The surface that this minibinder covered, on a cell wall hydrolase, was built from three kinds of structure: part of a helical face, an exposed loop with several greasy side chains, and the edge of a neighbouring sheet. Let's start with the two chains.

The target: MMGTALLCLAMNVYHEARGETMTGQYAVAHVVMNRVEDRRWPNDVCKVVKQRKSKTKCQFSWWCDGKSDRPKEEYAWYYAQMIATDVIKGNVPDFTGGSTHYHASNVKPYWADKMLYQGDFGTHYFFREYANFPLTK

The starting binder, 73 residues long: LEEEFHRELSRAMQRVEANLNEEAVEEFERIMRDFTERASKISDKEEARRIKERASAGVAVFKFLLRQKQAAQ

A model of the two together, with the target as the first chain:
């Protein structure tokens, strides 16, 4: 679904974080916004959300998985839109410490040891990069 | 201090979120205020700034959510 920054952010929250706690969902939204502000990523919300790793793989897999992106869970979609609105309007400031990466608590990605842990929000661990040593993946 | 802050921020936010009310937000504020005061005493000024900013952000989050909950009642 193509749309405004609000719609792109809400879609990403819905697909990445529905079922997480409210703060977990806000944190995922903030990761997108923090990437937008970081020159190592596109400076546009929709471009960040739809960023590809390759022709068949995306930064956020729901965008490239070949399935309908349409939000089917009505309450989860309502909350995703509310969260995206709150973040874009600045009503819910970044409590993640500038996090640009996260992973589920049950995985151990290679990059986590090379980044600065910022906290647990929902069931995910959040991280930011060292200013001088960005990771591209 | 900052390592302790990361853990306590996460735990304190989880507690408020589990039962969002005025008393829980006030307790969260007290915890954040304690870290802000402790941060003012450390020599690493960038660490202090990061802690103060995130503490302020956390308080703002829950004050906003509490107001939204109260307006819906």
């Amino acid at each position: 679904m193509m749309g405004t920054a609000l719609l792109c952010l809400a879609m990403n929250v819905y697909h990445e974080a529905r079922g997480e706690t409210m703060t977990g969902q806000y944190a995922v939204a903030h990761v997108v916004m923090n990437r937008v502000e970081d020159r190592r990523w596109p400076n546009d919300v929709c471009k960040v959300v739809k960023q590809r790793k390759s022709k068949t793989k995306c930064q956020f897999s729901w965008w490239c998985d070949g399935k309908s992106d349409r939000p089917k869970e009505e309450y989860a979609w309502y909350y995703a839109q509310m969260i995206a609105t709150d973040v874009i309007k600045g009503n819910v400031p970044d409590f993640t410490g500038g996090s640009t990466h996260y992973h589920a608590s049950n995985v151990k990605p290679y990059w986590a040891d090379k980044m600065l842990y910022q906290g647990d929000f929902g069931t995910h661990y959040f991280f930011r990069e060292y200013a001088n040593f960005p990771l591209t993946k | 201090l900052e390592e302790e802050f990361h853990r306590e921020l996460s735990r304190a936010m989880q507690r408020v979120e589990a039962n969002l009310n005025e008393e829980a937000v006030e307790e969260f504020e007290r915890i954040m205020r304690d870290f802000t005061e402790r941060a003012s005493k450390i020599s690493d000024k960038e660490e202090a700034r990061r802690i103060k900013e995130r503490a302020s952000a956390g308080v703002a989050v829950f004050k906003f959510l509490l107001r939204q909950k109260q307006a819906a009642q």

The binder's first helix lay along target residues Y117 to F121 and reached T21, M22 and T23. Its third helix crossed the target's loop from N91 to G97. Every structure here was computed, and every verdict on binding was a prediction drawn from the modelled interface, with nothing measured. Each trial mutated the running best, initially the starting binder, and was compared with it.

Trial 1 was E17Q/F64Y. In the binder's first helix, E17 hydrogen-bonded to the target's T21 and T23 side chains and to the backbone of M22 and T23. In the third helix, F64 rested against target D86, N91 and V92. The variant was predicted to bind far more weakly, and no reliable complex emerged. Backbone NH groups at the start of a helix welcome a negative charge, so neutralizing E17 may have been costly, although F64Y could have contributed.

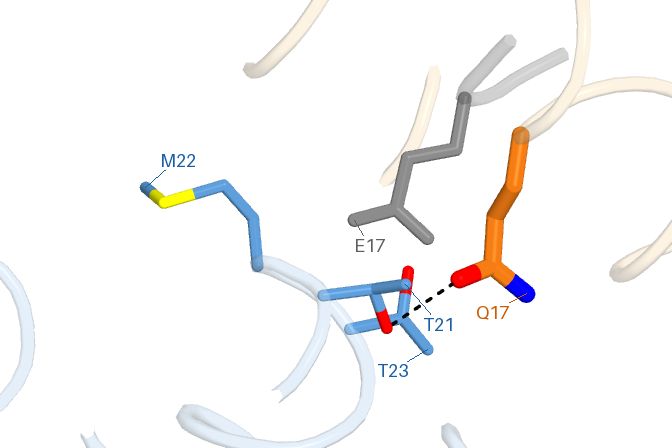
E17Q beside target T21, M22 and T23, with the old side chain in gray, the new one in orange and target residues in blue. The close-ups each come from a single predicted structure, whose polar contacts are dashed; the discussion ignores those that don't recur across predictions.

In trial 2, M13S/V61D changed two hydrophobic residues. The binder's M13 had nestled among target T23, F95 and F121, and its V61 against V92, P93 and F95. A much weaker binder was expected, with no convincing placement. Serine would leave a gap and aspartate would bury a charge, and either could have been enough.

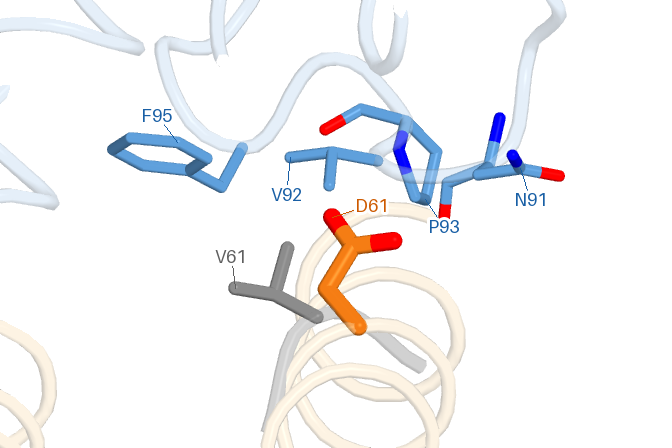
V61D, laid onto the earlier pose, near target V92, P93 and F95.

Trial 3 introduced R54Y/A57Y in the third helix. R54 hydrogen-bonded to the backbone of target F95 and Q118 and to the Q118 side chain, while A57 sat against P93 and F95. Predicted binding was far weaker, and the pose was uncertain. Tyrosine could hardly replace arginine's several hydrogen-bond donors, but the paired change left the cause open.

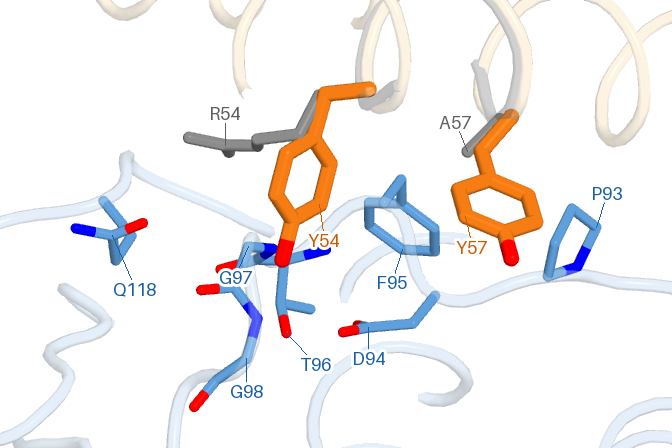
R54Y/A57Y, laid onto the earlier pose, with target P93 to G98 and Q118.

Trial 4, E17S/A57H, altered the glutamate bonded to target T21 through T23 and the alanine over P93 and F95. This design was expected to bind much more weakly and found no dependable pose. Serine probably lacked the reach and charge of E17, though the histidine's share was unknown.

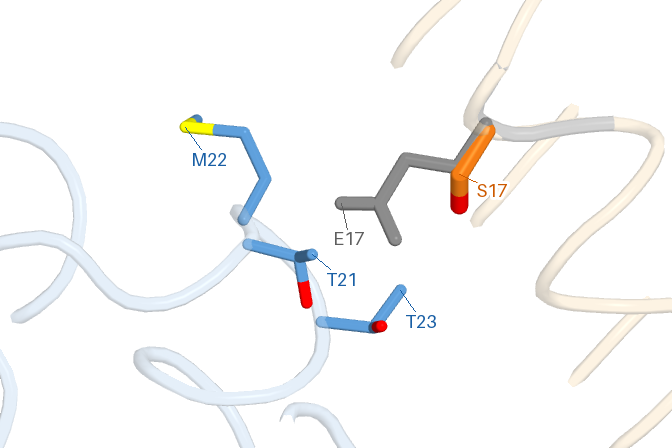
E17S, laid onto the earlier pose, facing target T21, M22 and T23.

Trial 5 tried F62N/F64R, replacing one ring that touched target T23 and another that covered D86, N91 and V92. The prediction was for weaker binding. R64 made a salt bridge with D86 and still touched V92, but N62 had no stable partner, and the binder's E17 lost its backbone hydrogen bond to M22. Apparently the salt bridge and a few new contacts nearby did not repay the losses.

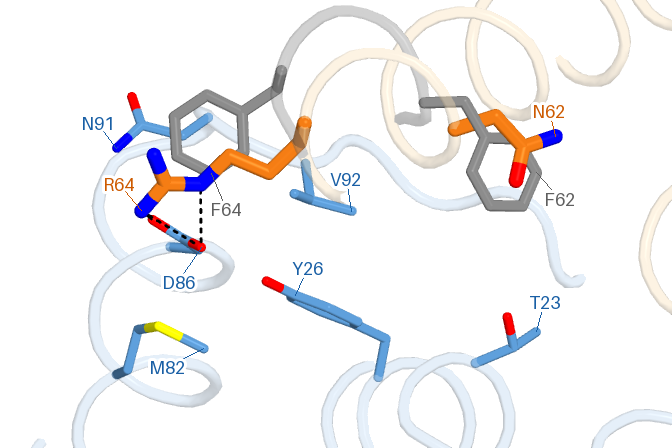
F62N/F64R among target T23, Y26, D86, N91 and V92.

Trial 6 made one mutation, H6K, early in the first helix. The histidine had leaned on target Y117 and Q118 and hydrogen-bonded to the Y117 backbone. The variant was predicted to bind more tightly and became the running best. Lysine kept those contacts and added a hydrogen bond to the Q118 side chain. Its flexible reach probably explained the gain, which came even though binder V61 slipped off P93.

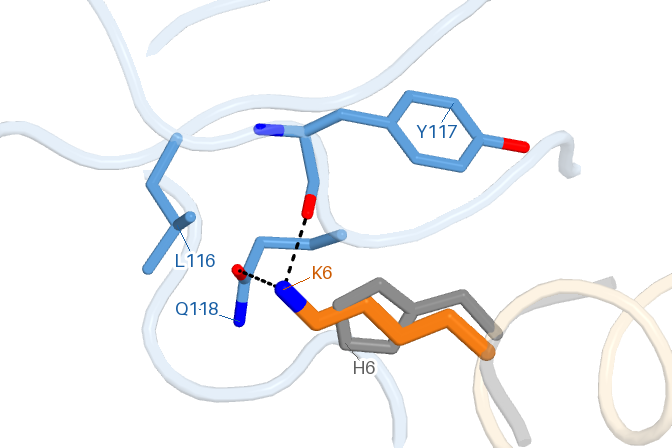
H6K alongside target L116, Y117 and Q118.

Trial 7 stayed there with K6Q, replacing the lysine bonded to target Y117 and Q118. Glutamine was expected to give a weaker binder, so lysine remained. The packing and the Y117 backbone bond survived, but the Q118 bond disappeared. Both histidine and glutamine lacked that bond, which supported it as the source of lysine's advantage.

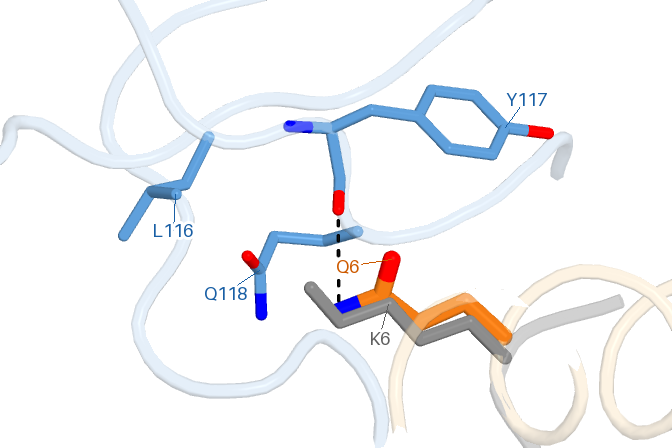
K6Q alongside target L116, Y117 and Q118.

For trial 8, the mutations were A57L/L65F. The alanine had touched target P93 and F95, and the leucine Y26. Predicted binding was about the same, and neither was kept. F65 reached V92 as well as Y26, whereas L57 touched only P93, and binder A60 lost its contact there. The extra bulk seemed to rearrange the packing without improving it.

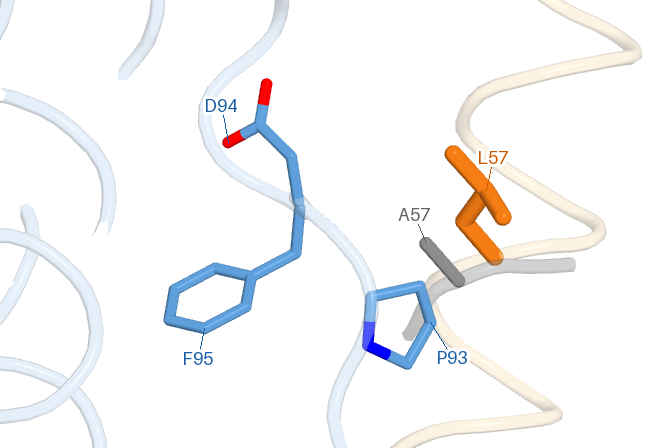
A57L over target P93, D94 and F95.

Trial 9 tested M13Q alone, at the methionine tucked among target T23, F95 and F121. It was predicted to bind far more weakly, with no trustworthy pose. Glutamine is about as long as methionine, so polarity was the likely problem: an amide would shed its water to sit against two aromatic rings. That also fitted the earlier serine variant.

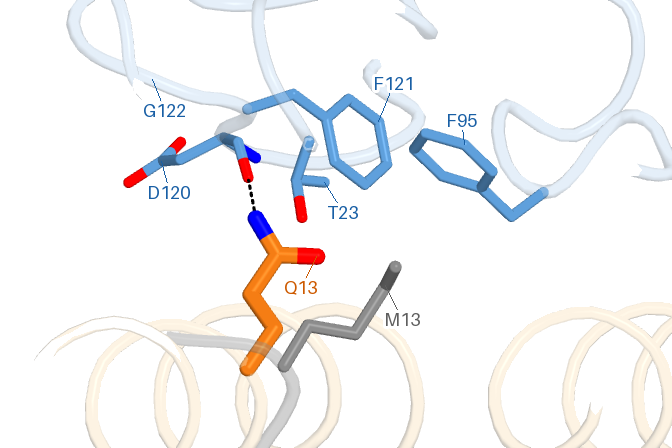
M13Q among target T23, F95 and F121.

Trial 10 combined Q14T/R54L. The binder's Q14 only grazed target D120 and G122, while R54 bonded to the F95 and Q118 backbones and lay against T96, G97 and Q118. The expectation was a far weaker binder, and the model could not settle on a complex. Leucine's side chain cannot hydrogen-bond, making it the likelier cause, though this pair could not establish that.

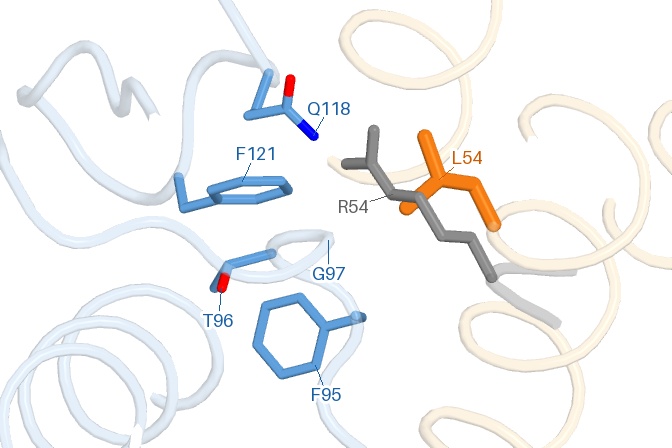
R54L near target F95, T96, G97 and Q118.

Trial 11, F64L/L65I, changed the residues lying on target D86, N91 and V92 and on Y26. Binding was predicted to be essentially unchanged, and the running best stood. L64 retained only V92 and I65 kept Y26, while binder V61 gained Y26 and Q68 reached target M82. Those small gains may have offset the missing ring.

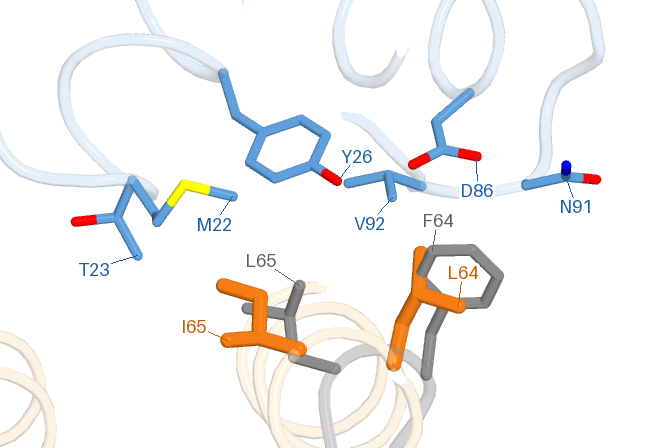
F64L/L65I near target Y26, D86, N91 and V92.

In trial 12, R54H alone replaced the arginine that bridged the backbones of target F95 and Q118. The design was expected to bind much more weakly and had no credible pose. Here the loss belonged to position 54. Histidine can donate hydrogen bonds, but it was probably too short to join the loop to the strand.

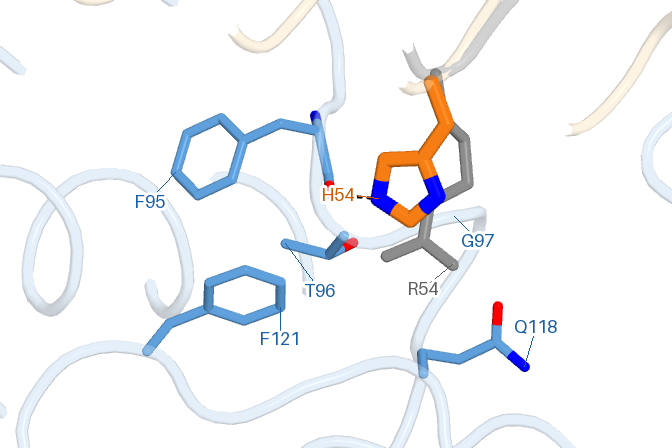
R54H near target F95, T96, G97 and Q118.

Trial 13 brought K6G/E17R, changing the lysine on target Y117 and Q118 and the glutamate on T21 through T23. Far weaker binding was predicted, without a reliable structure. Glycine removed a bonding side chain and tends to loosen helices, while arginine reversed the charge facing the target's backbone NH groups. Either could have been responsible.

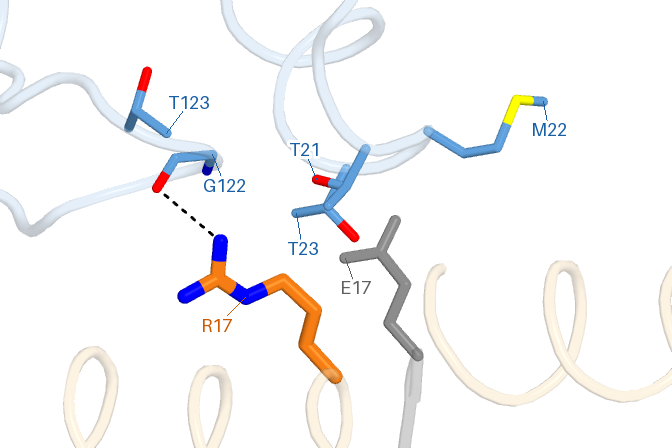
E17R facing target T21, M22 and T23.

Trial 14 paired L9F/R54H. The binder's L9 just brushed target F95, and R54 held the F95 and Q118 backbones. This too was expected to be a much weaker binder, with its placement unresolved. R54H had done as much alone, so all we learned about L9F was that it offered no rescue.

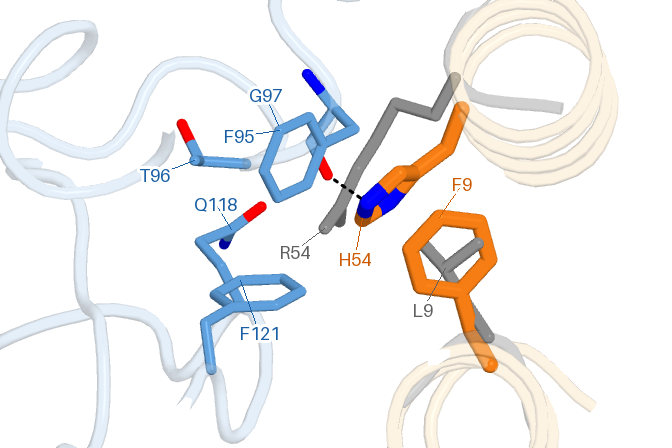
L9F/R54H with target F95, G97, Q118 and F121.

Trial 15 was Q14K/A57Y, at the glutamine skimming target D120 and G122 and the alanine on P93 and F95. The pair was predicted to bind more tightly, and both mutations joined K6 in the running best. K14 formed a salt bridge with D120 and a hydrogen bond to the G122 backbone. Y57 lay across P93 and D94, and binder V61 regained P93. Charge pairing and broader packing could each have helped. Since tyrosine could fit here, R54Y became the stronger suspect in trial 3.

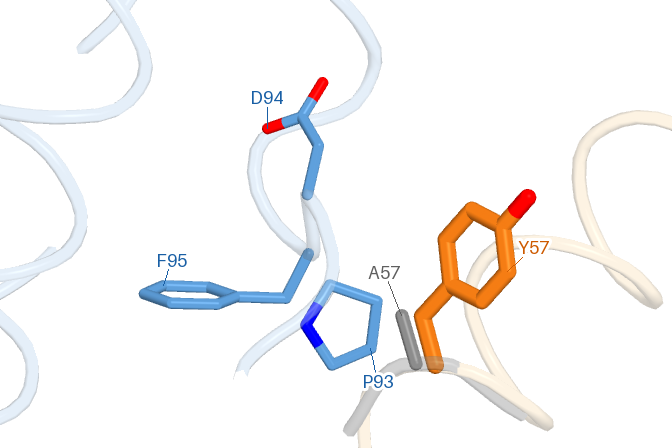
A57Y over target P93, D94 and F95.

Trial 16 applied R54L by itself, where arginine still bonded to the target's F95 and Q118 backbones and touched T96 and G97. The variant was predicted to bind far more weakly, and no secure pose was found. As with histidine and tyrosine, the likely shortcoming was an inability to bond to both stretches of backbone at once.

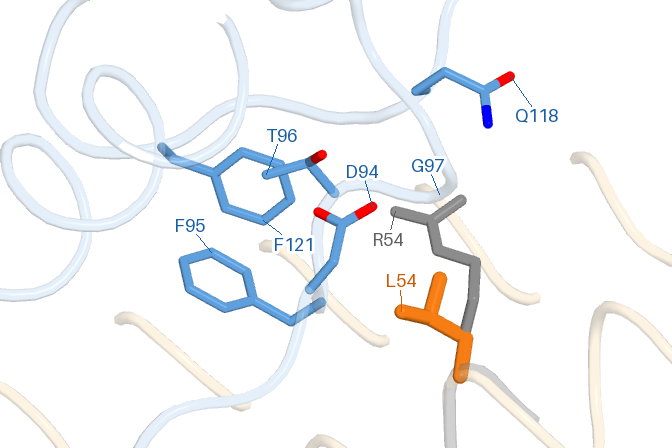
R54L, laid onto the earlier pose, near target F95, T96, G97 and Q118.

Trial 17, F62L, replaced the ring resting on target T23. It was expected to bind about as tightly and was not carried forward. L62 made no lasting target contact, and binder L65 shifted from Y26 to M22, while Y57 picked up F95. The ring's contact therefore looked dispensable.

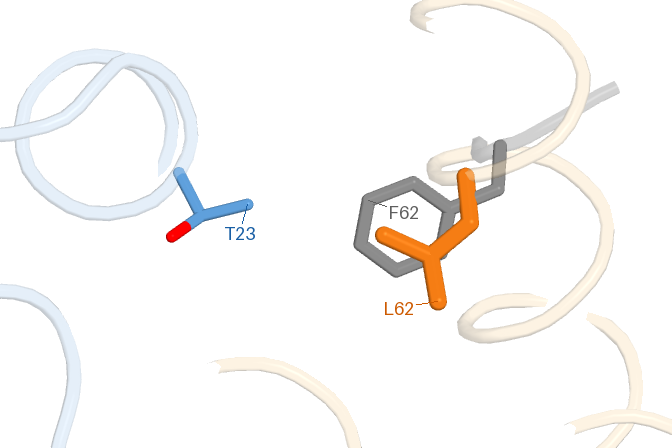
F62L beside target T23.

Trial 18 made S10R, where the binder's serine pressed against target D120 and hydrogen-bonded to its backbone. Much weaker binding was predicted, with no believable complex. Although arginine could in principle pair with D120, the helix ran close to the strand here and probably left no room for it.

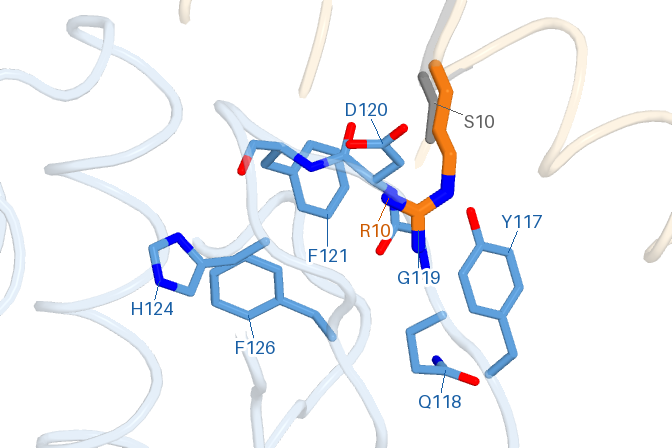
S10R, laid onto the earlier pose, against target Q118 to F121.

The best design overall was therefore the one from trial 15, H6K/Q14K/A57Y relative to the start. It was predicted to bind more tightly than the starting binder, and its interface was modelled with confidence.

Its sequence: LEEEFKRELSRAMKRVEANLNEEAVEEFERIMRDFTERASKISDKEEARRIKERASYGVAVFKFLLRQKQAAQ

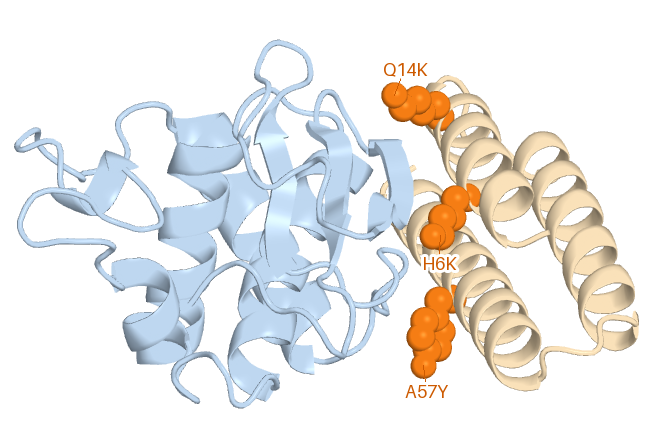
The final complex, with the target in pale blue, the binder in pale orange and the side chains that differ from the start as orange spheres.

So what did this target want? The predictions favored arginine at binder position 54 to link the F95 and Q118 backbones, hydrophobic methionine at 13 against F95 and F121, and a small serine at 10 against D120. Single substitutions at each brought large predicted losses. Glutamate at 17, facing T21 through T23, and valine at 61, on V92 and P93, also looked worth keeping, although they were changed only in pairs.

Around that core, the predictions favored lysine at 6 to reach Q118, and lysine at 14 together with tyrosine at 57, to engage D120 and cover P93. Positions 62, 64 and 65 accepted the other hydrophobic residues tried, with little change. The things to avoid were polar groups in the greasy centre, bulk where the helix met the strand, and any loss of the arginine's backbone hydrogen bonds.